# Designing a minibinder against a Paraburkholderia surface antigen domain-containing protein

The target was a surface antigen domain-containing protein from Paraburkholderia.

Target sequence: MLKSPRILSGLAAAFLLSAGSAAQAANLGFLNDTPASWMTPADYKSLASAVRDSIANKSDGETSNWNNDGLRNPVKMEATITPNKTQKDGDKTCRDSEVVVTAKGQSMTLRPQFCRVGSGAWVYQKKH

Starting binder: GEEEEVVELLREFKRNGNAELIFVVQGLDEDVVIRIAREALSKGLSKEERFEYLRDELEEHMANKLFQ

In silico complex, binder last:
């Protein structure tokens, strides 16, 4: 009987949205057979800051290194961050970043795109 | 029914050596993972195309979480 305690345990926000919430959560416990959480909010903020710094300051093909040392996550994480595909269309400039994050011998590759108009702020381009 | 199909898709995804994407799945909210898995099942894709779709969508949602 795994449904009821798990559904209720994280519920401050879900309590406010209780109307229409589906009772049919999938049992995904088999995905949690590895140790502790992988990215904390501090990790997310630090990595995102490093990626934005790379987009602002690094040339296409220029790789930066990031890690989560000092962020109090027992899972050690590292990343490489490489801008590429800088393109101009009139006043608009767009750049991709290839971000390869590695932890515990596993990796993911993220390819965010950022655009700016003139010398304005770099804005992340959501694709979905 | 649909819950079992989602669980089975994700079990098979893990079993087929997609262990490097467990990192991504654990970084996303469970309901996001379930919605992506349902979307993957709703398409008329081959098995290999379905895994590629699942991988691409999970990585894109992780990018949205990080950079939005």
């Amino acid at each position: 009987m795994l449904k009821s305690p798990r559904i209720l345990s994280g519920l401050a926000a879900a309590f406010l949205l209780s109307a229409g919430s589906a009772a049919q959560a999938a049992n995904l416990g088999f995905l949690n057979d590895t140790p502790a959480s992988w990215m904390t909010p501090a990790d997310y903020k630090s990595l995102a800051s490093a990626v934005r710094d790379s987009i602002a300051n690094k040339s296409d093909g220029e790789t930066s290194n990031w890690n989560n040392d000092g962020l109090r996550n027992p899972v050690k994480m590292e990343a490489t961050i490489t801008p590429n595909k800088t393109q101009k269309d009139g006043d608009k400039t767009c750049r991709d970043s290839e971000v390869v994050v590695t932890a515990k011998g596993q990796s993911m590759t993220l390819r965010p795109q950022f655009c700016r108009v003139g010398s304005g702020a770099w804005v992340y381009q959501k694709k979905h | 029914g649909e819950e079992e199909e989602v669980v089975e898709l994700l079990r098979e995804f893990k079993r087929n050596g997609n262990a490097e994407l467990i990192f991504v799945v654990q970084g996303l909210d469970e309901d996001v993972v379930i919605r992506i898995a349902r979307e993957a099942l709703s398409k008329g894709l081959s098995k290999e195309e379905r895994f590629e779709y699942l991988r691409d969508e999970l990585e894109e949602h992780m990018a949205n979480k990080l950079f939005q």

All structures and binding effects described here were computed, and none was measured.

## Helices 2 and 4

The first design combined E to F at position 20 with A to P at position 63. E20 had grazed target S107, and A63 had grazed target L110 and Y124. The result was a large predicted loss, so the starting binder remained the working design. No reliable pose emerged. Proline may have disrupted helix 4, although neither substitution was tested alone.

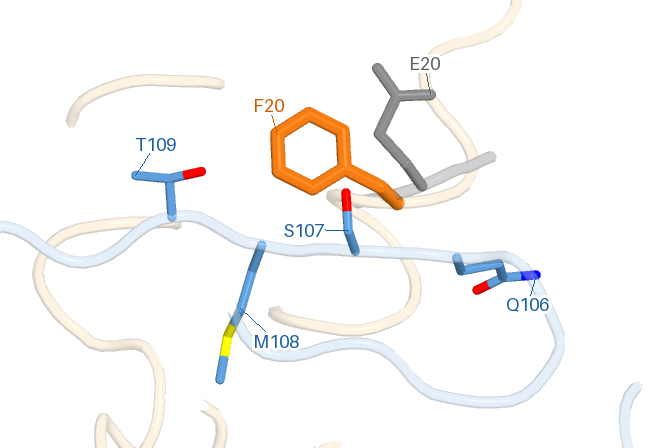
E to F at position 20, overlaid on the earlier pose near target Q106 to T109, with the old side chain gray, the new one orange and target residues blue. Only one of the repeated predictions is pictured each time, with dashes for its possible hydrogen bonds; the description keeps to bonds found in a majority of the models.

Next came Q to N at position 26 and N to D at position 64. Q26 had hydrogen-bonded to target T34 and the L31 backbone, while N64 had bonded to target Y124 and touched K126. The pair was predicted to bind better and became the working design. N26 lay against target W38, and D64 kept Y124 while adding bonds to the target's K127 and H128 backbone. A negative charge plausibly suited this lysine-rich tail, but either substitution could have been responsible.

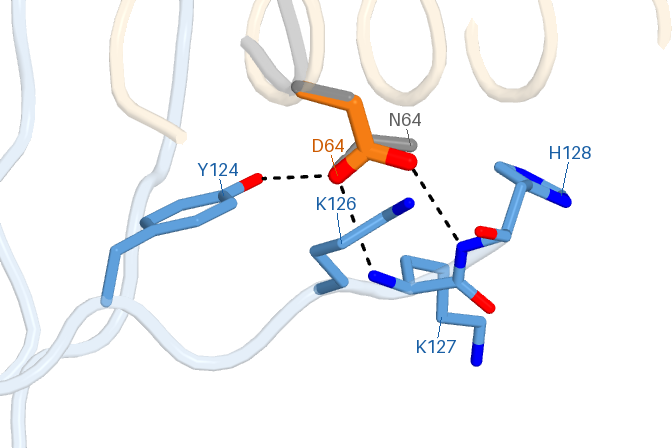
N to D at position 64, beside target Y124, K126, K127 and H128.

## The contacts around target F30 to Y44

Another design paired R to Y at position 11 with L to I at position 21. R11 had rested on target F30, and L21 had only brushed target L31. Predicted binding was essentially unchanged, and neither substitution was kept. Y11 still met F30 and I21 sat against L31, so the new side chains may simply have done similar jobs.

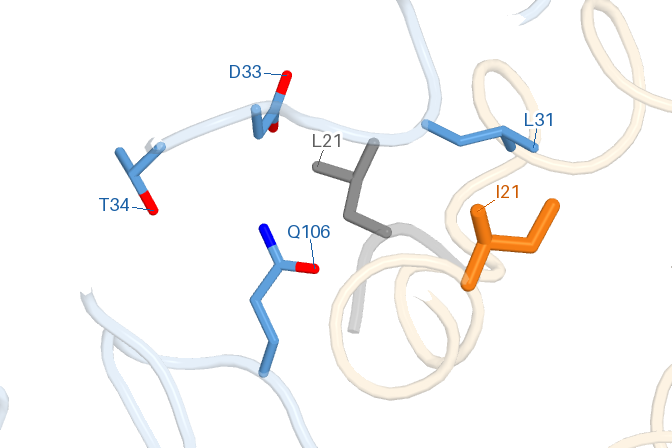
L to I at position 21, near target L31, D33, T34 and Q106.

G to V at position 27 replaced a residue that had hardly reached target W38. The predicted effect was positive, and valine joined the working design. The pose shifted, with V27 against target Y44 and binder L21 against target W38 and V101. Valine probably supplied nonpolar surface that glycine lacked.

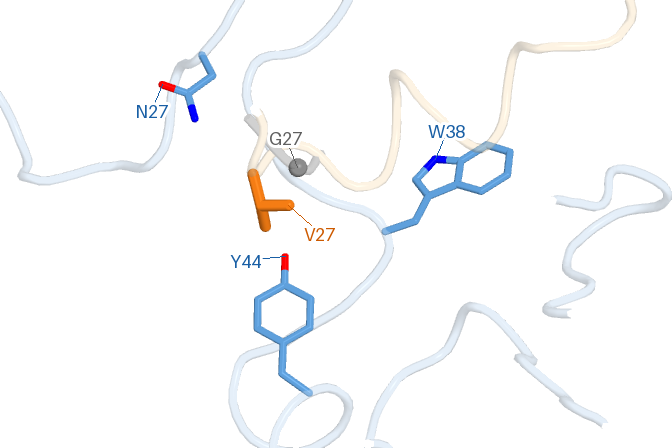
G to V at position 27, near target N27, W38 and Y44.

N to E at position 26 was then tried with A to S at position 63. N26 had been touching target S37 and bonding to it through its own backbone, while A63 still skimmed target L110 and Y124. This design was less likely to bind, by the model, and was dropped. In a shifted pose, E26 lost the hydrogen bond, S63 made only glancing contacts, and binder L21 left target W38 and V101. Both substitutions added polarity near greasy surfaces, a possible cause.

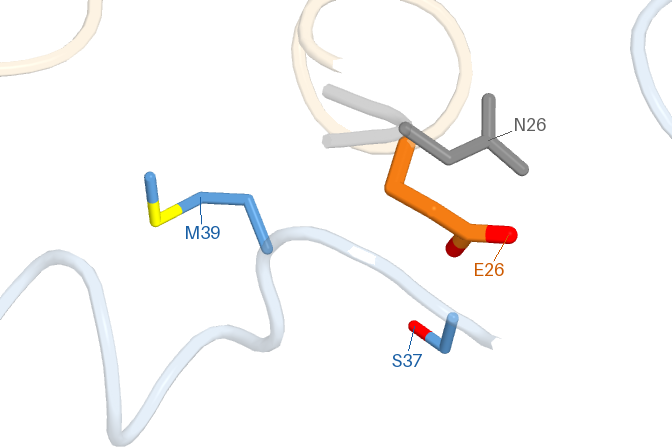
N to E at position 26, near target S37 and M39, with the old binder overlaid on the new pose.

L to I at position 10 came together with V to N at position 27. The old residues had leaned on target L31 and Y44, respectively. A predicted loss followed, leaving the working design unchanged. I10 kept L31, but the pose moved and N27 traded Y44 for a bond to the target's M39 backbone. That polar contact may have been a poor exchange, though isoleucine could also have contributed.

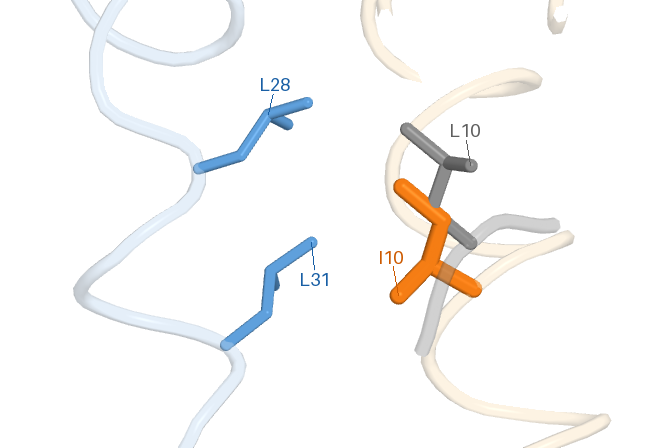
L to I at position 10, near target L28 and L31, with the old binder overlaid on the new pose.

## The surface from target Q106 to Y124

A to P at position 19 altered a residue at the fringe of target Q106. The design was predicted to bind worse and was set aside. P19 pressed against Q106, but binder L10 and K14 lost contacts with target L31 as the pose shifted. That rearrangement may have outweighed the local contact.

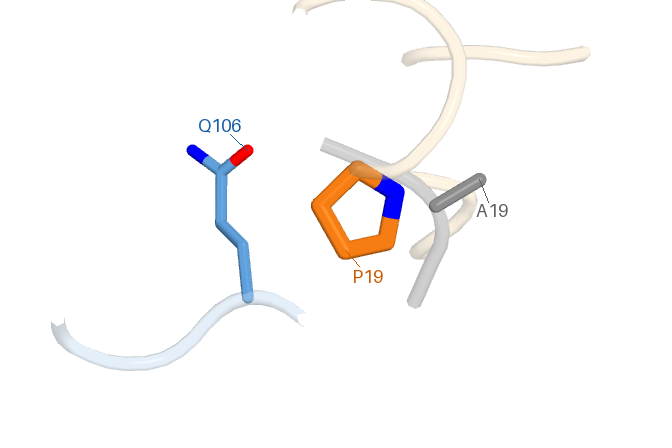
A to P at position 19, next to target Q106.

A to L at position 63 revisited the alanine that barely reached target L110 and Y124. It gave a predicted gain and was carried forward. With some adjustment of the pose, L63 nestled against target L110, P112 and Y124. Leucine likely filled a hydrophobic space that alanine and serine were too short to occupy, and it suits a helix far better than proline.

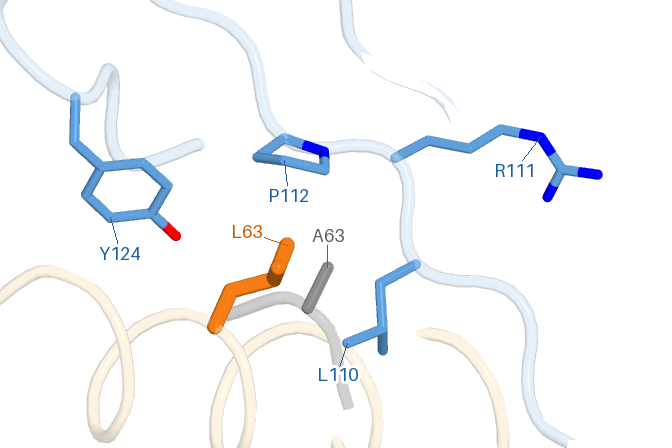
A to L at position 63, among target L110, R111, P112 and Y124.

## Helix 2 and its neighbors

In the working design, V27 now rested on target M39 and made a backbone bond to target S37. V to A at position 27 made the binder much less likely to bind, by the model, so valine stayed. A27 retained both contacts and added a backbone bond to target Y44, but binder F23 lost target M77 and S107. Valine's bulk may have helped seat this whole segment, consistent with its advantage over glycine.

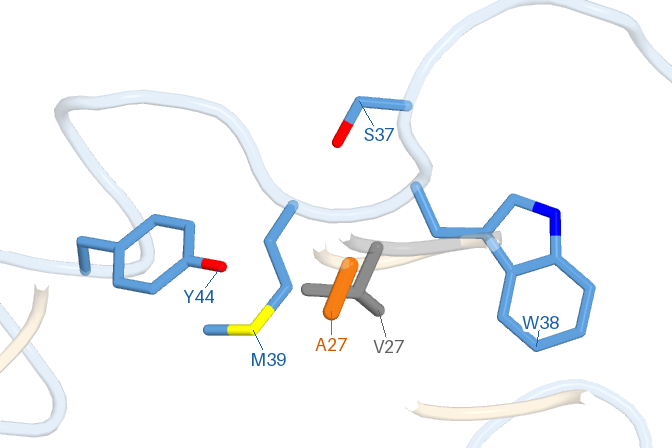
V to A at position 27, near target S37, W38, M39 and Y44.

V to L at position 25 accompanied M to I at position 62. V25 had lain against target L31, and M62 against target L110. The predicted effect was strongly negative, and both were discarded. Each new residue kept its partner, yet binder V24 lost target M108, and binder E20 and N26 lost bonds to the target backbone. The altered shapes may have unsettled their neighbors.

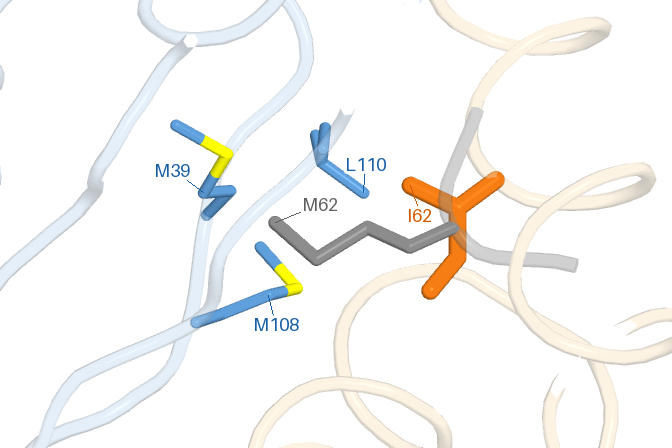
M to I at position 62, near target M39, M108 and L110.

A to P at position 19 was tried again, now with L63 present and A19 still just grazing target Q106. This time the predicted effect was neutral, and alanine was retained. P19 also barely met Q106, suggesting that proline's effect depended on the surrounding pose.

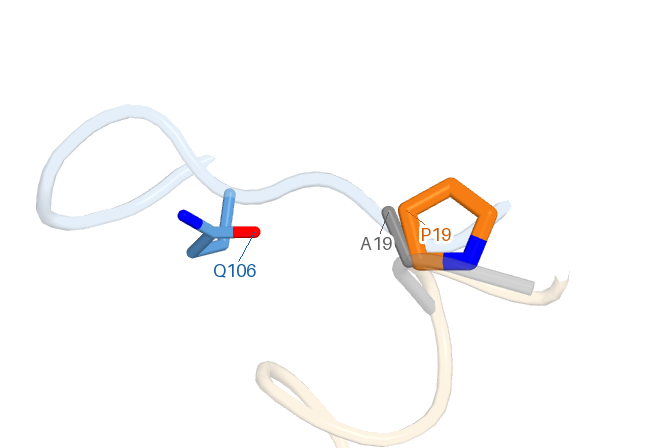
A to P at position 19 in the L63 background, beside target Q106.

## The loop around target L28 and L31

E to D at position 30 shortened a helix 3 side chain that had touched target L28 and hydrogen-bonded to its backbone. The design was predicted to bind much worse and was not kept. D30 only brushed target N32, and binder N26 lost its bond to target L31. Since the charge was unchanged, reach was probably what mattered.

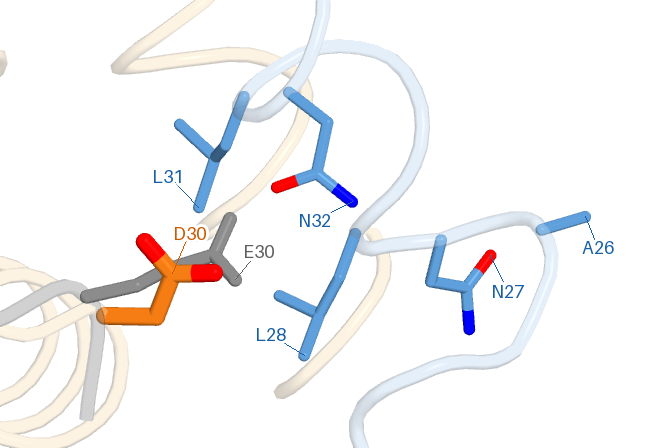
E to D at position 30, near target A26, N27, L28, L31 and N32.

V to L at position 25 was then made alone, at the contact with target L31. A large predicted loss left valine in place. L25 had no stable target contact, and binder K14 and N26 also lost interactions with L31. Leucine apparently fitted poorly here, which could have been enough to explain the earlier pair's result.

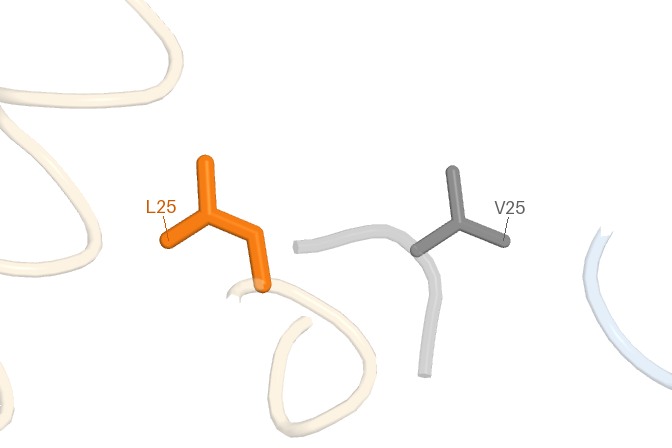
V to L at position 25, with the old binder overlaid on the new pose and no target residue near enough to draw.

## Charged and polar positions across the interface

R to L at position 55 removed an arginine that had bonded to the target's T109 backbone while sitting near the like-charged target R111. The predicted effect was negative, and arginine stayed. L55 touched target R6 instead. The lost hydrogen bond was perhaps worth more than any relief from repulsion.

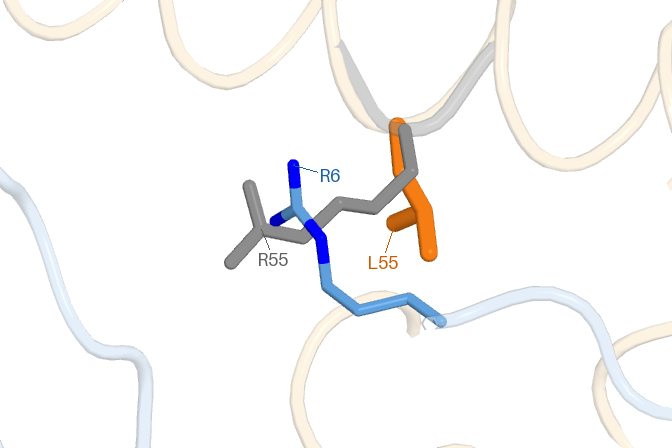
R to L at position 55, near target R6, with the old binder overlaid on the new pose.

V to R at position 6 changed a helix 1 residue with no lasting target contact. This design was far less likely to bind, by the model, and was dropped. Binder R6 made no steady contact either, yet the binder took a different pose. The contacts did not explain why.

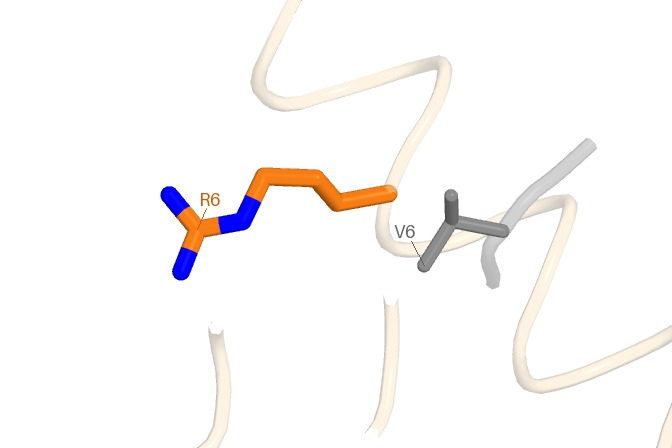
V to R at position 6, with the old binder overlaid on the new pose and no target residue within drawing range.

N to L at position 26 replaced a residue that had bonded to the backbone of target L31, D33 and W38 and touched N32 and W38. The outcome was a large predicted loss, so asparagine was kept. L26 merely rested on L31. Its nonpolar side chain could not make asparagine's hydrogen bonds, which probably held this loop against the binder.

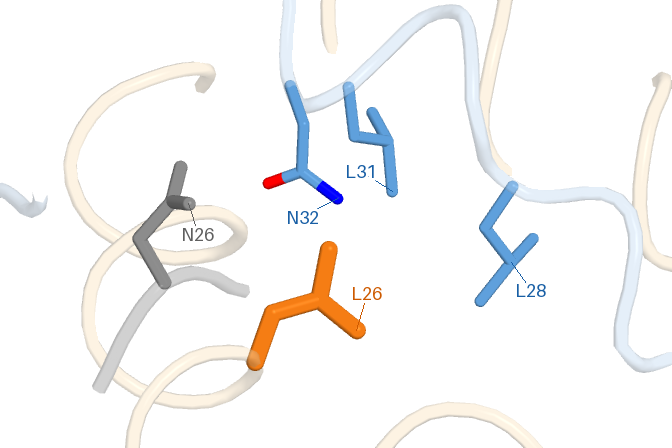
N to L at position 26, near target L28, L31 and N32, with the old binder overlaid on the new pose.

## What this target wants from a binder

The best design carried Q to N at position 26, G to V at position 27, A to L at position 63 and N to D at position 64. It was predicted to bind much better than the starting binder, with a confidently modelled interface.

Final binder: GEEEEVVELLREFKRNGNAELIFVVNVLDEDVVIRIAREALSKGLSKEERFEYLRDELEEHMLDKLFQ

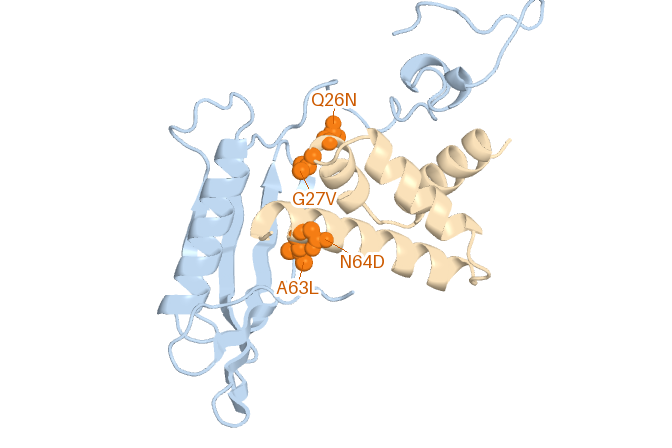
The final complex, with the target pale blue, the binder pale orange and side chains that differ from the start as orange spheres.

The predictions favored two hydrophobic clusters. On binder helix 2, F23 met target W38, M77, V101 and M108, with compact valines preferred at positions 25 and 27. On helix 4, L63, L66 and F67 together covered target Y44, L47, A48, V51, L110, P112, F114 and Y124. F23, L66 and F67 were never varied, so their importance was inferred from contacts alone.

Around these clusters, the predictions favored polar side chains able to reach the target backbone: binder N26, E30 and R55. Binder D64 formed a salt bridge with target K126, although it was never tested alone.

The model disfavored leucine at binder positions 25, 26 and 55, shorter side chains at 27 and 30, and arginine at 6. Proline offered no predicted benefit at 19 and remained suspect at 63.